Client: A tryptophan in a helix near the target's C-terminus catches my eye. The target is an ArnR1-like winged helix-turn-helix domain-containing protein from Thermoplasmata, and the design is an 89-residue minibinder.

The target sequence is: MADHHVMEKPDLYVVSRLLDRLWRQNGPMLKTRLQVASNINYDVFKKYLVWMTEHGLVRIEDSDDGHERVVLTQKGEQAYAKLINWINEVIHNRAPT

The starting binder is: DEAEELAKAIKNNTKEAKELKKEIKKSGRSTKEIDKIIKELEDVKDKFKKLAKSKSKKKKKKIEELLDEAYEILQDFFNLMLEVEDAEN

Predicted complex (target, then binder):
Amino acid sequence: MADHHVMEKPDLYVVSRLLDRLWRQNGPMLKTRLQVASNINYDVFKKYLVWMTEHGLVRIEDSDDGHERVVLTQKGEQAYAKLINWINEVIHNRAPT
Amino acid sequence: DEAEELAKAIKNNTKEAKELKKEIKKSGRSTKEIDKIIKELEDVKDKFKKLAKSKSKKKKKKIEELLDEAYEILQDFFNLMLEVEDAEN
């Protein structure tokens, strides 16, 4: 089995949902709030966050309040725009709730 | 008709994949992966076109099966697009 953190094929619906929440936030989003808004369990959420960070789609900010925030990068914005186009045209029937 | 609209959408995805192929050629990388994606998209598009003409009672189920197929192709396309963008930055 390949390395499950690096070689797993991400579910596009999960990626698109995470990017959508960050895009709508339009600014840093509490990591815990993002996880709740995505409606996925913590272990899965952490794997996706690592994958998205490694591919430069998001970055993590530490703040004075001791909470981590997730920030959508320019690359993440471009990926979101592409995914939304695909979801509206092809994957719409399979979109997460 | 849902199957016809999906065929049109996949045709657009195929056009985008061909544009990415141009970028891959400019970078001097192999086009084998993107060529496979383009062929798979064209095949699924044709399957949706045939399904749009079908009056089968199983049309809805076949649409779902083709969507699963298209989804897997789009995952590969998305990952390749990210790899190409990383190399350009």

Consultant: That is the target's Trp86. Nothing here is measured, as every structure and every effect on binding is a model's prediction.

Client: Each step makes a substitution in the current lead, the best binder so far. Does N79H, in the third helix, make a better binder?

Consultant: No, they are predicted to be on par. Neither asparagine nor histidine gives a reliable placement on the target, so the starting design stays.

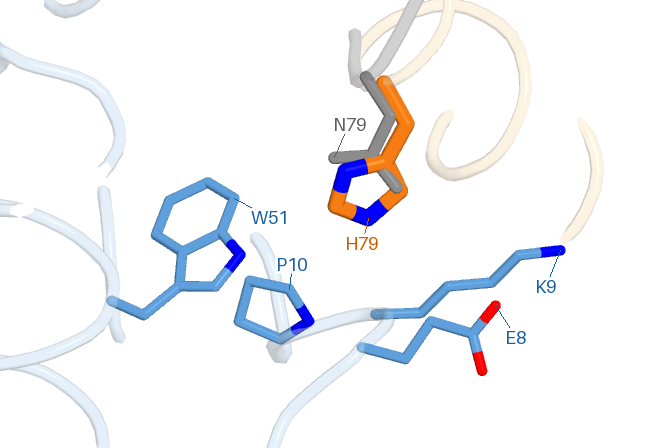
N79H, with the old side chain gray, the new one orange, and target Glu8, Lys9, Pro10 and Trp51 blue. These views use one predicted model apiece and draw its polar contacts as dashes; only those that persist from model to model count as bonds in the text.

Client: Has binding improved with F78L, next door?

Consultant: No, predicted binding has declined. Leucine offers less nonpolar surface than phenylalanine, which may matter, but both poses are uncertain.

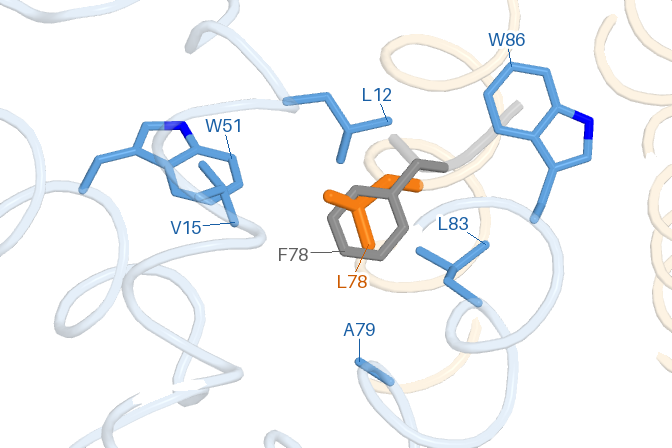
F78L with target Leu12, Val15, Trp51 and Trp86.

Client: Does E85K, in a binder loop, improve complementarity?

Consultant: No, modelled binding worsens. The charge reverses, but without a dependable pose I cannot name a contact that suffers.

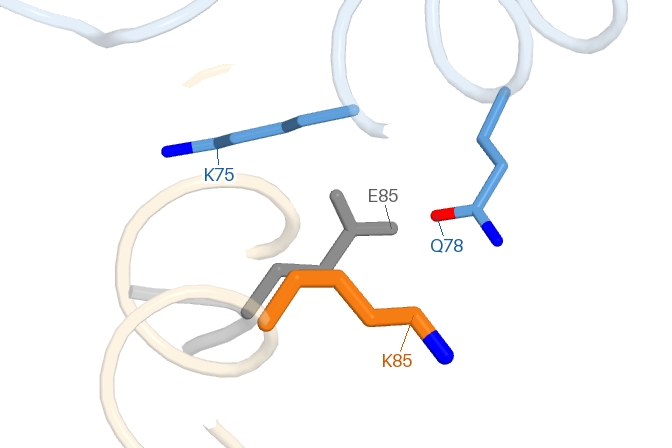
E85K with target Lys75 and Gln78.

Client: Does L74E, in the third helix, give a better binder?

Consultant: No, it is predicted to be poorer. A charge may be costly where a nonpolar group was, though the placement remains unresolved.

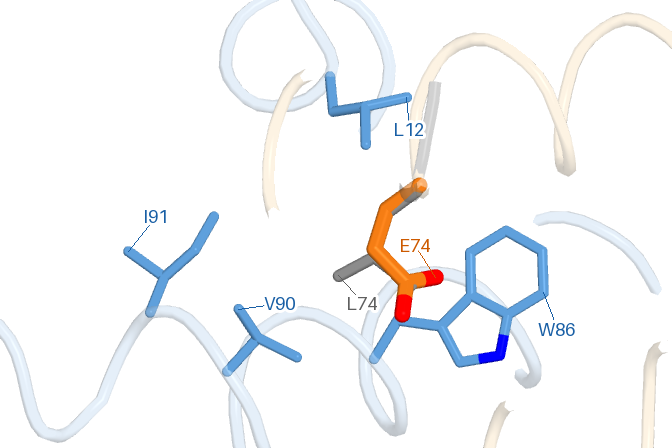
L74E with target Leu12, Trp86, Val90 and Ile91.

Client: Has F78R improved binding?

Consultant: No, computed binding has declined. Both leucine and arginine fall short here, suggesting the aromatic ring is useful, although neither has a trustworthy pose.

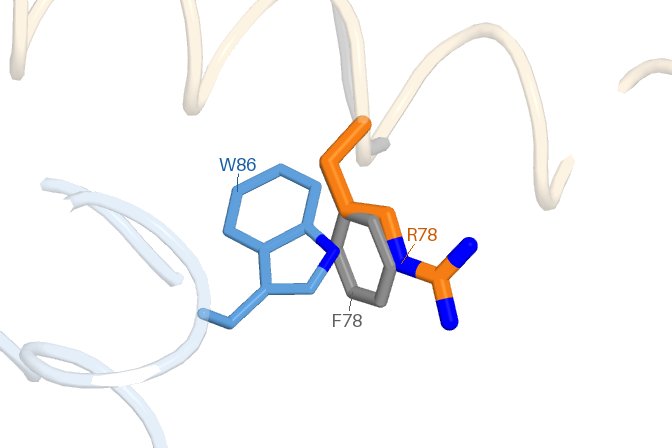
F78R with target Trp86, the old binder laid onto the new pose.

Client: Does E85Q improve the fit?

Consultant: No, predicted binding is essentially unchanged. Glutamine removes the charge at a similar size, and the binder's placement stays uncertain.

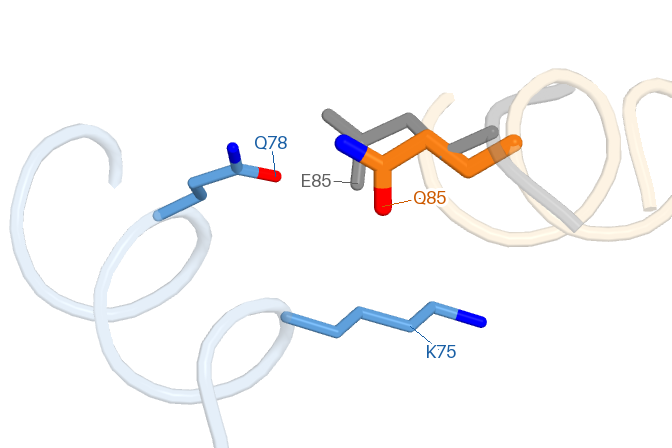
E85Q with target Lys75 and Gln78.

Client: Is the binder better with L82Y, late in the third helix?

Consultant: No, it is expected to be poorer. Tyrosine is bulkier and more polar than leucine, but the poses are too doubtful to show whether either property is responsible.

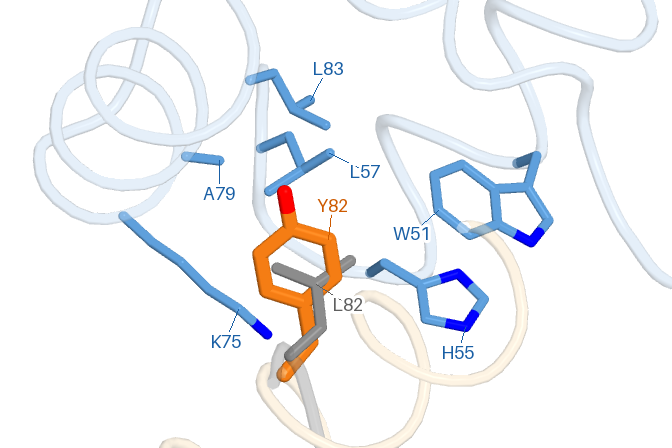
L82Y with target Trp51, His55, Leu57 and Lys75.

Client: Has binding improved with E2I, at the start of the first helix?

Consultant: No, modelled binding has declined. A branched nonpolar side chain replaces an acid, with no reliable contacts to explain the loss.

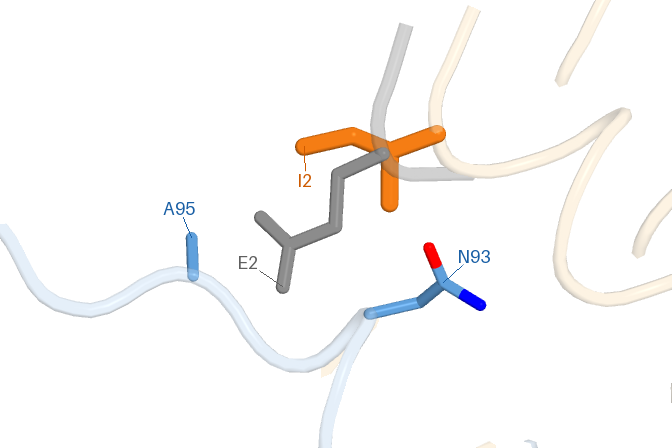
E2I with target Asn93 and Ala95.

Client: Does L67K, in the third helix, improve complementarity?

Consultant: No, computed binding is about the same. Exchanging leucine for charged lysine leaves the pose unsettled.

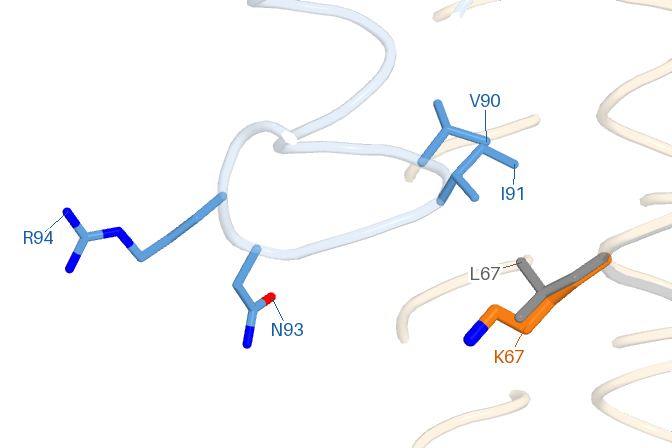
L67K with target Val90, Ile91, Asn93 and Arg94.

Client: Is the E85Y version a better binder?

Consultant: No, the predictions put them level, again without a clear pose. This position tolerates tyrosine and glutamine better than lysine. The starting design remains the current lead.

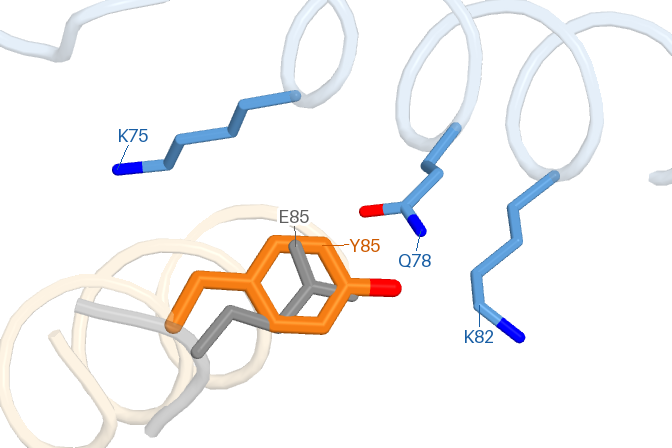
E85Y with target Lys75, Gln78 and Lys82.

Client: Has N79V improved binding?

Consultant: Yes, predicted binding has improved greatly, and this becomes the current lead. The binder now takes a well-defined pose, with its Val79 against target Pro10. A compact nonpolar side chain plausibly suits the proline ring better than polar asparagine or histidine does.

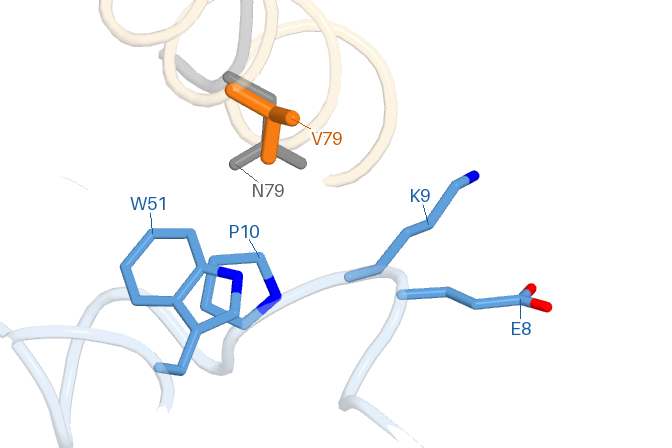
N79V with target Glu8, Lys9, Pro10 and Trp51.

Client: Does adding F77L, in the same helix, improve the fit?

Consultant: No, modelled binding worsens. Both side chains rest against target Trp86, but phenylalanine probably matches its broad indole ring better.

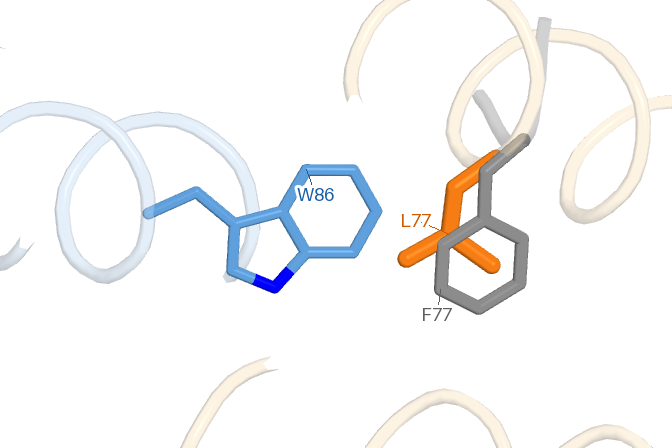
F77L with target Trp86.

Client: Is the E2L version better than the current lead?

Consultant: Yes, it is predicted to bind better, so E2L is carried forward with N79V. Glutamate and leucine both merely graze target Asn93, so the contacts do not explain the gain. Isoleucine does worse in the starting design, which cautions against crediting hydrophobicity alone.

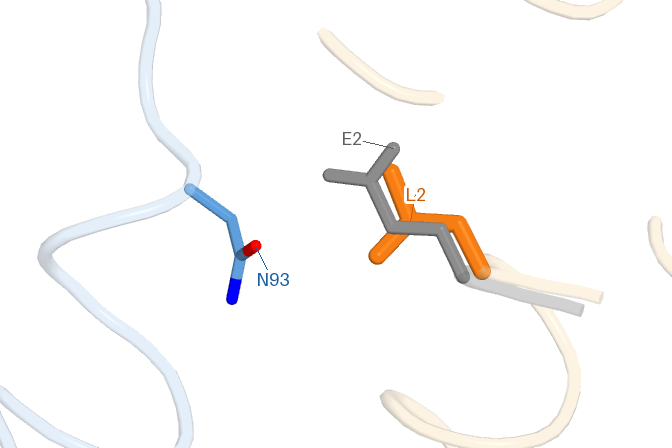
E2L with target Asn93.

Client: Has binding improved with Y71E, in the third helix?

Consultant: No, computed binding has declined sharply. Binder Tyr71 hydrogen-bonds to the target's Asp11 and Leu12 backbone, while nestling among its Leu12, Tyr13, Ile91 and Arg94. Glutamate only brushes Tyr13, and binder Leu67 also loses contact with target Asn93. A shorter, charged group presumably cannot fill this space and may be repelled by Asp11.

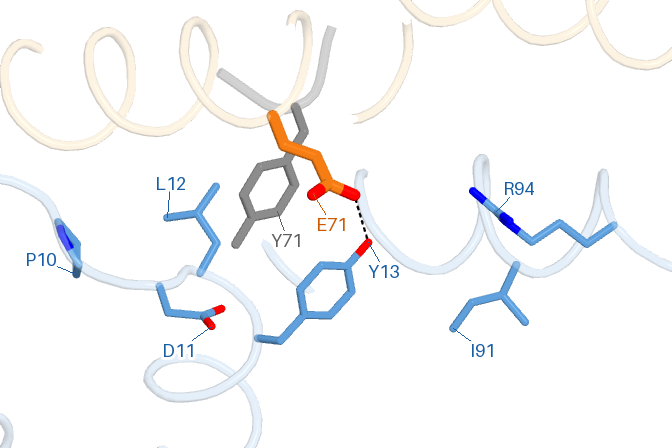
Y71E with target Asp11, Leu12, Tyr13, Ile91 and Arg94.

Client: Does F77L improve complementarity now that E2L is present?

Consultant: No, predicted binding worsens, this time greatly. Leucine still meets target Trp86, but binder Glu16 loses its salt bridge to target Lys82, and binder Leu67 and Leu74 lose their packing with target Asn93 and Ile91, respectively. The ring may help seat the whole binder.

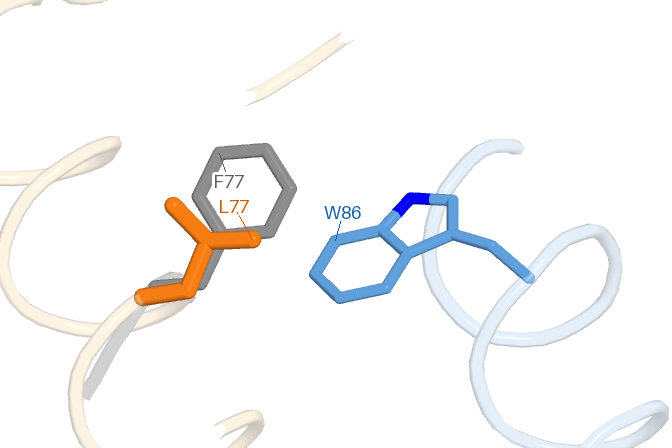
F77L with target Trp86.

Client: Is the Y71F version a better binder?

Consultant: No, it is predicted to be far poorer, and the pose becomes unreliable. Only the hydroxyl is removed, which suggests that the hydrogen bonds to target Asp11 and Leu12 are central and a ring alone is insufficient.

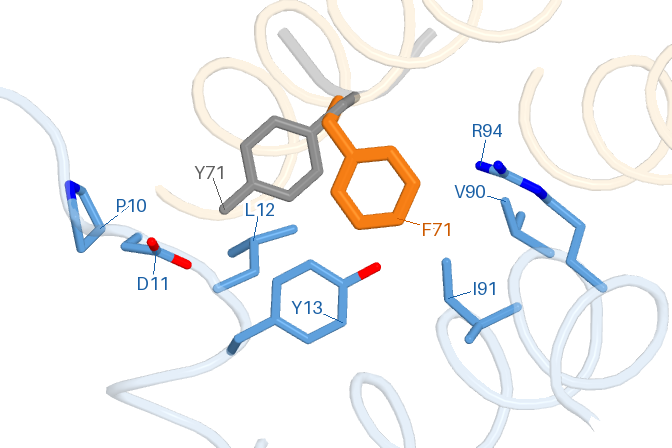
Y71F with target Asp11, Leu12, Tyr13, Ile91 and Arg94.

Client: Has binding improved with F78L on the current lead?

Consultant: No, modelled binding has fallen steeply. Binder Phe78 sits among target Leu12, Val15, Trp51, Ala79, Leu83 and Trp86, whereas the leucine version cannot be placed with confidence. This pocket seems to need a large nonpolar ring, consistent with the earlier leucine and arginine results.

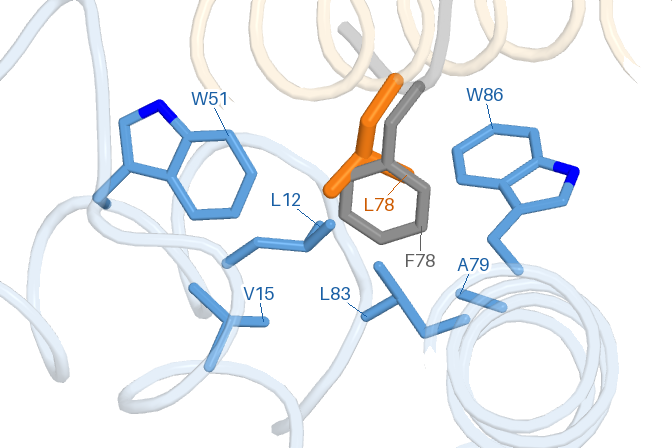
F78L with target Leu12, Val15, Trp51, Ala79, Leu83 and Trp86.

Client: Does E16Y, in the first helix, improve the fit?

Consultant: No, computed binding is far worse. Binder Glu16 forms a salt bridge with target Lys82 and a hydrogen bond to target Trp86, while tyrosine simply lies against that tryptophan. Elsewhere, binder Leu74 trades target Ile91 for Ile87, and binder Glu85 gains a salt bridge to Lys82, but binder Ile10 and Phe78 lose their packing with target Val90 and Trp86, respectively. The new contacts apparently fail to compensate.

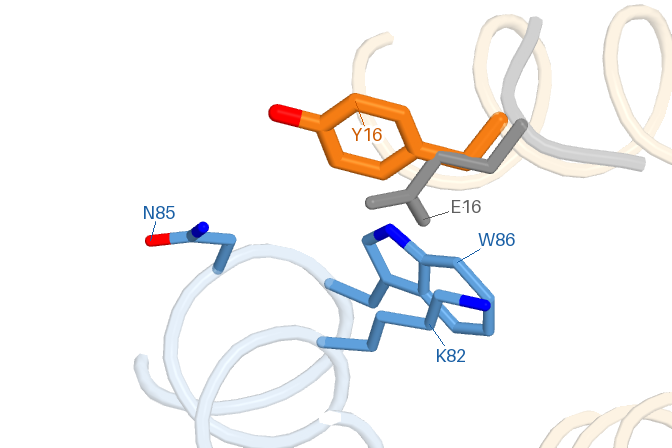
E16Y with target Lys82, Asn85 and Trp86.

Client: Does E64Q, in the third helix, make a better binder?

Consultant: Yes, it is predicted to be better and becomes the current lead. Glutamate only skims target Ala95, whereas glutamine hydrogen-bonds to the backbone of target Asn93 and lies against target Arg94. Its amide can donate a hydrogen bond to a backbone carbonyl, which a carboxylate cannot, and that likely explains the gain.

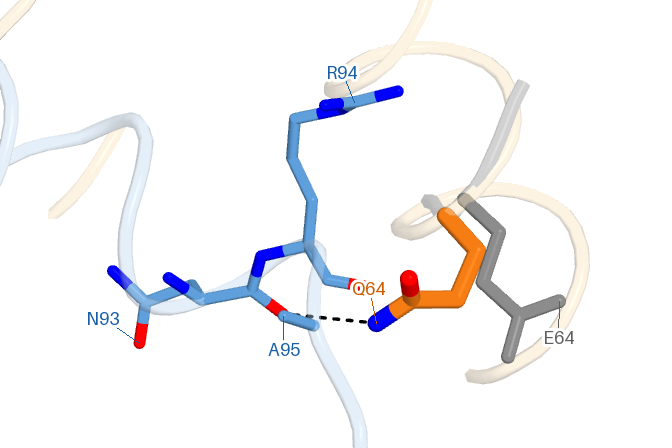
E64Q with target Asn93, Arg94 and Ala95.

Client: Which design is best overall?

Consultant: E2L/E64Q/N79V, which has a confidently modelled interface and is predicted to bind far better than the start.

Its sequence is: DLAEELAKAIKNNTKEAKELKKEIKKSGRSTKEIDKIIKELEDVKDKFKKLAKSKSKKKKKKIQELLDEAYEILQDFFVLMLEVEDAEN

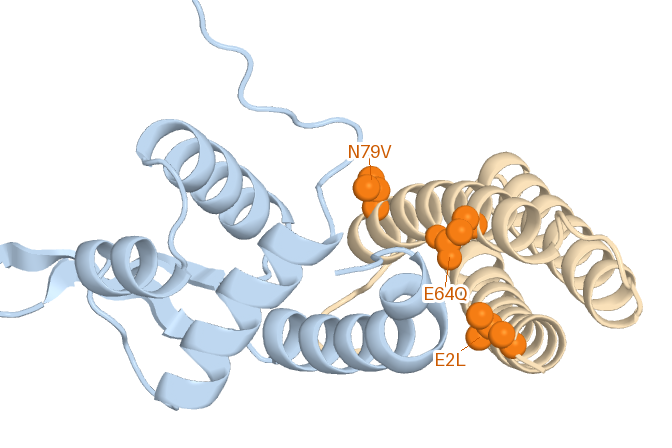
The final complex, with the target pale blue, the binder pale orange and side chains that differ from the start as orange spheres.

Client: What does this target want from a binder?

Consultant: The predictions favor three aromatic residues on the binder's third helix. Tyr71 supplies both a ring and a hydroxyl beside target Asp11 and Leu12, Phe77 meets target Trp86, and Phe78 fills the nonpolar pocket lined by that tryptophan and target Trp51. Next to them, compact, nonpolar Val79 suits target Pro10.

Among polar groups, they favor an acid at binder position 16 for target Lys82 and Trp86, and an amide at position 64 for the target's Asn93 backbone. Binder Asp68 and Asp76 also form salt bridges with target Arg94 and Lys9, though no step tests them. Leucine is favored at binder position 2, for unclear reasons.

The predictions argue against swapping either phenylalanine for leucine, removing the Tyr71 hydroxyl, or trading Glu16 for tyrosine. On weaker evidence from the uncertain early poses, they also favor avoiding lysine at binder position 85 and keeping leucines at 74 and 82, which end up against target Trp86 and Trp51, respectively.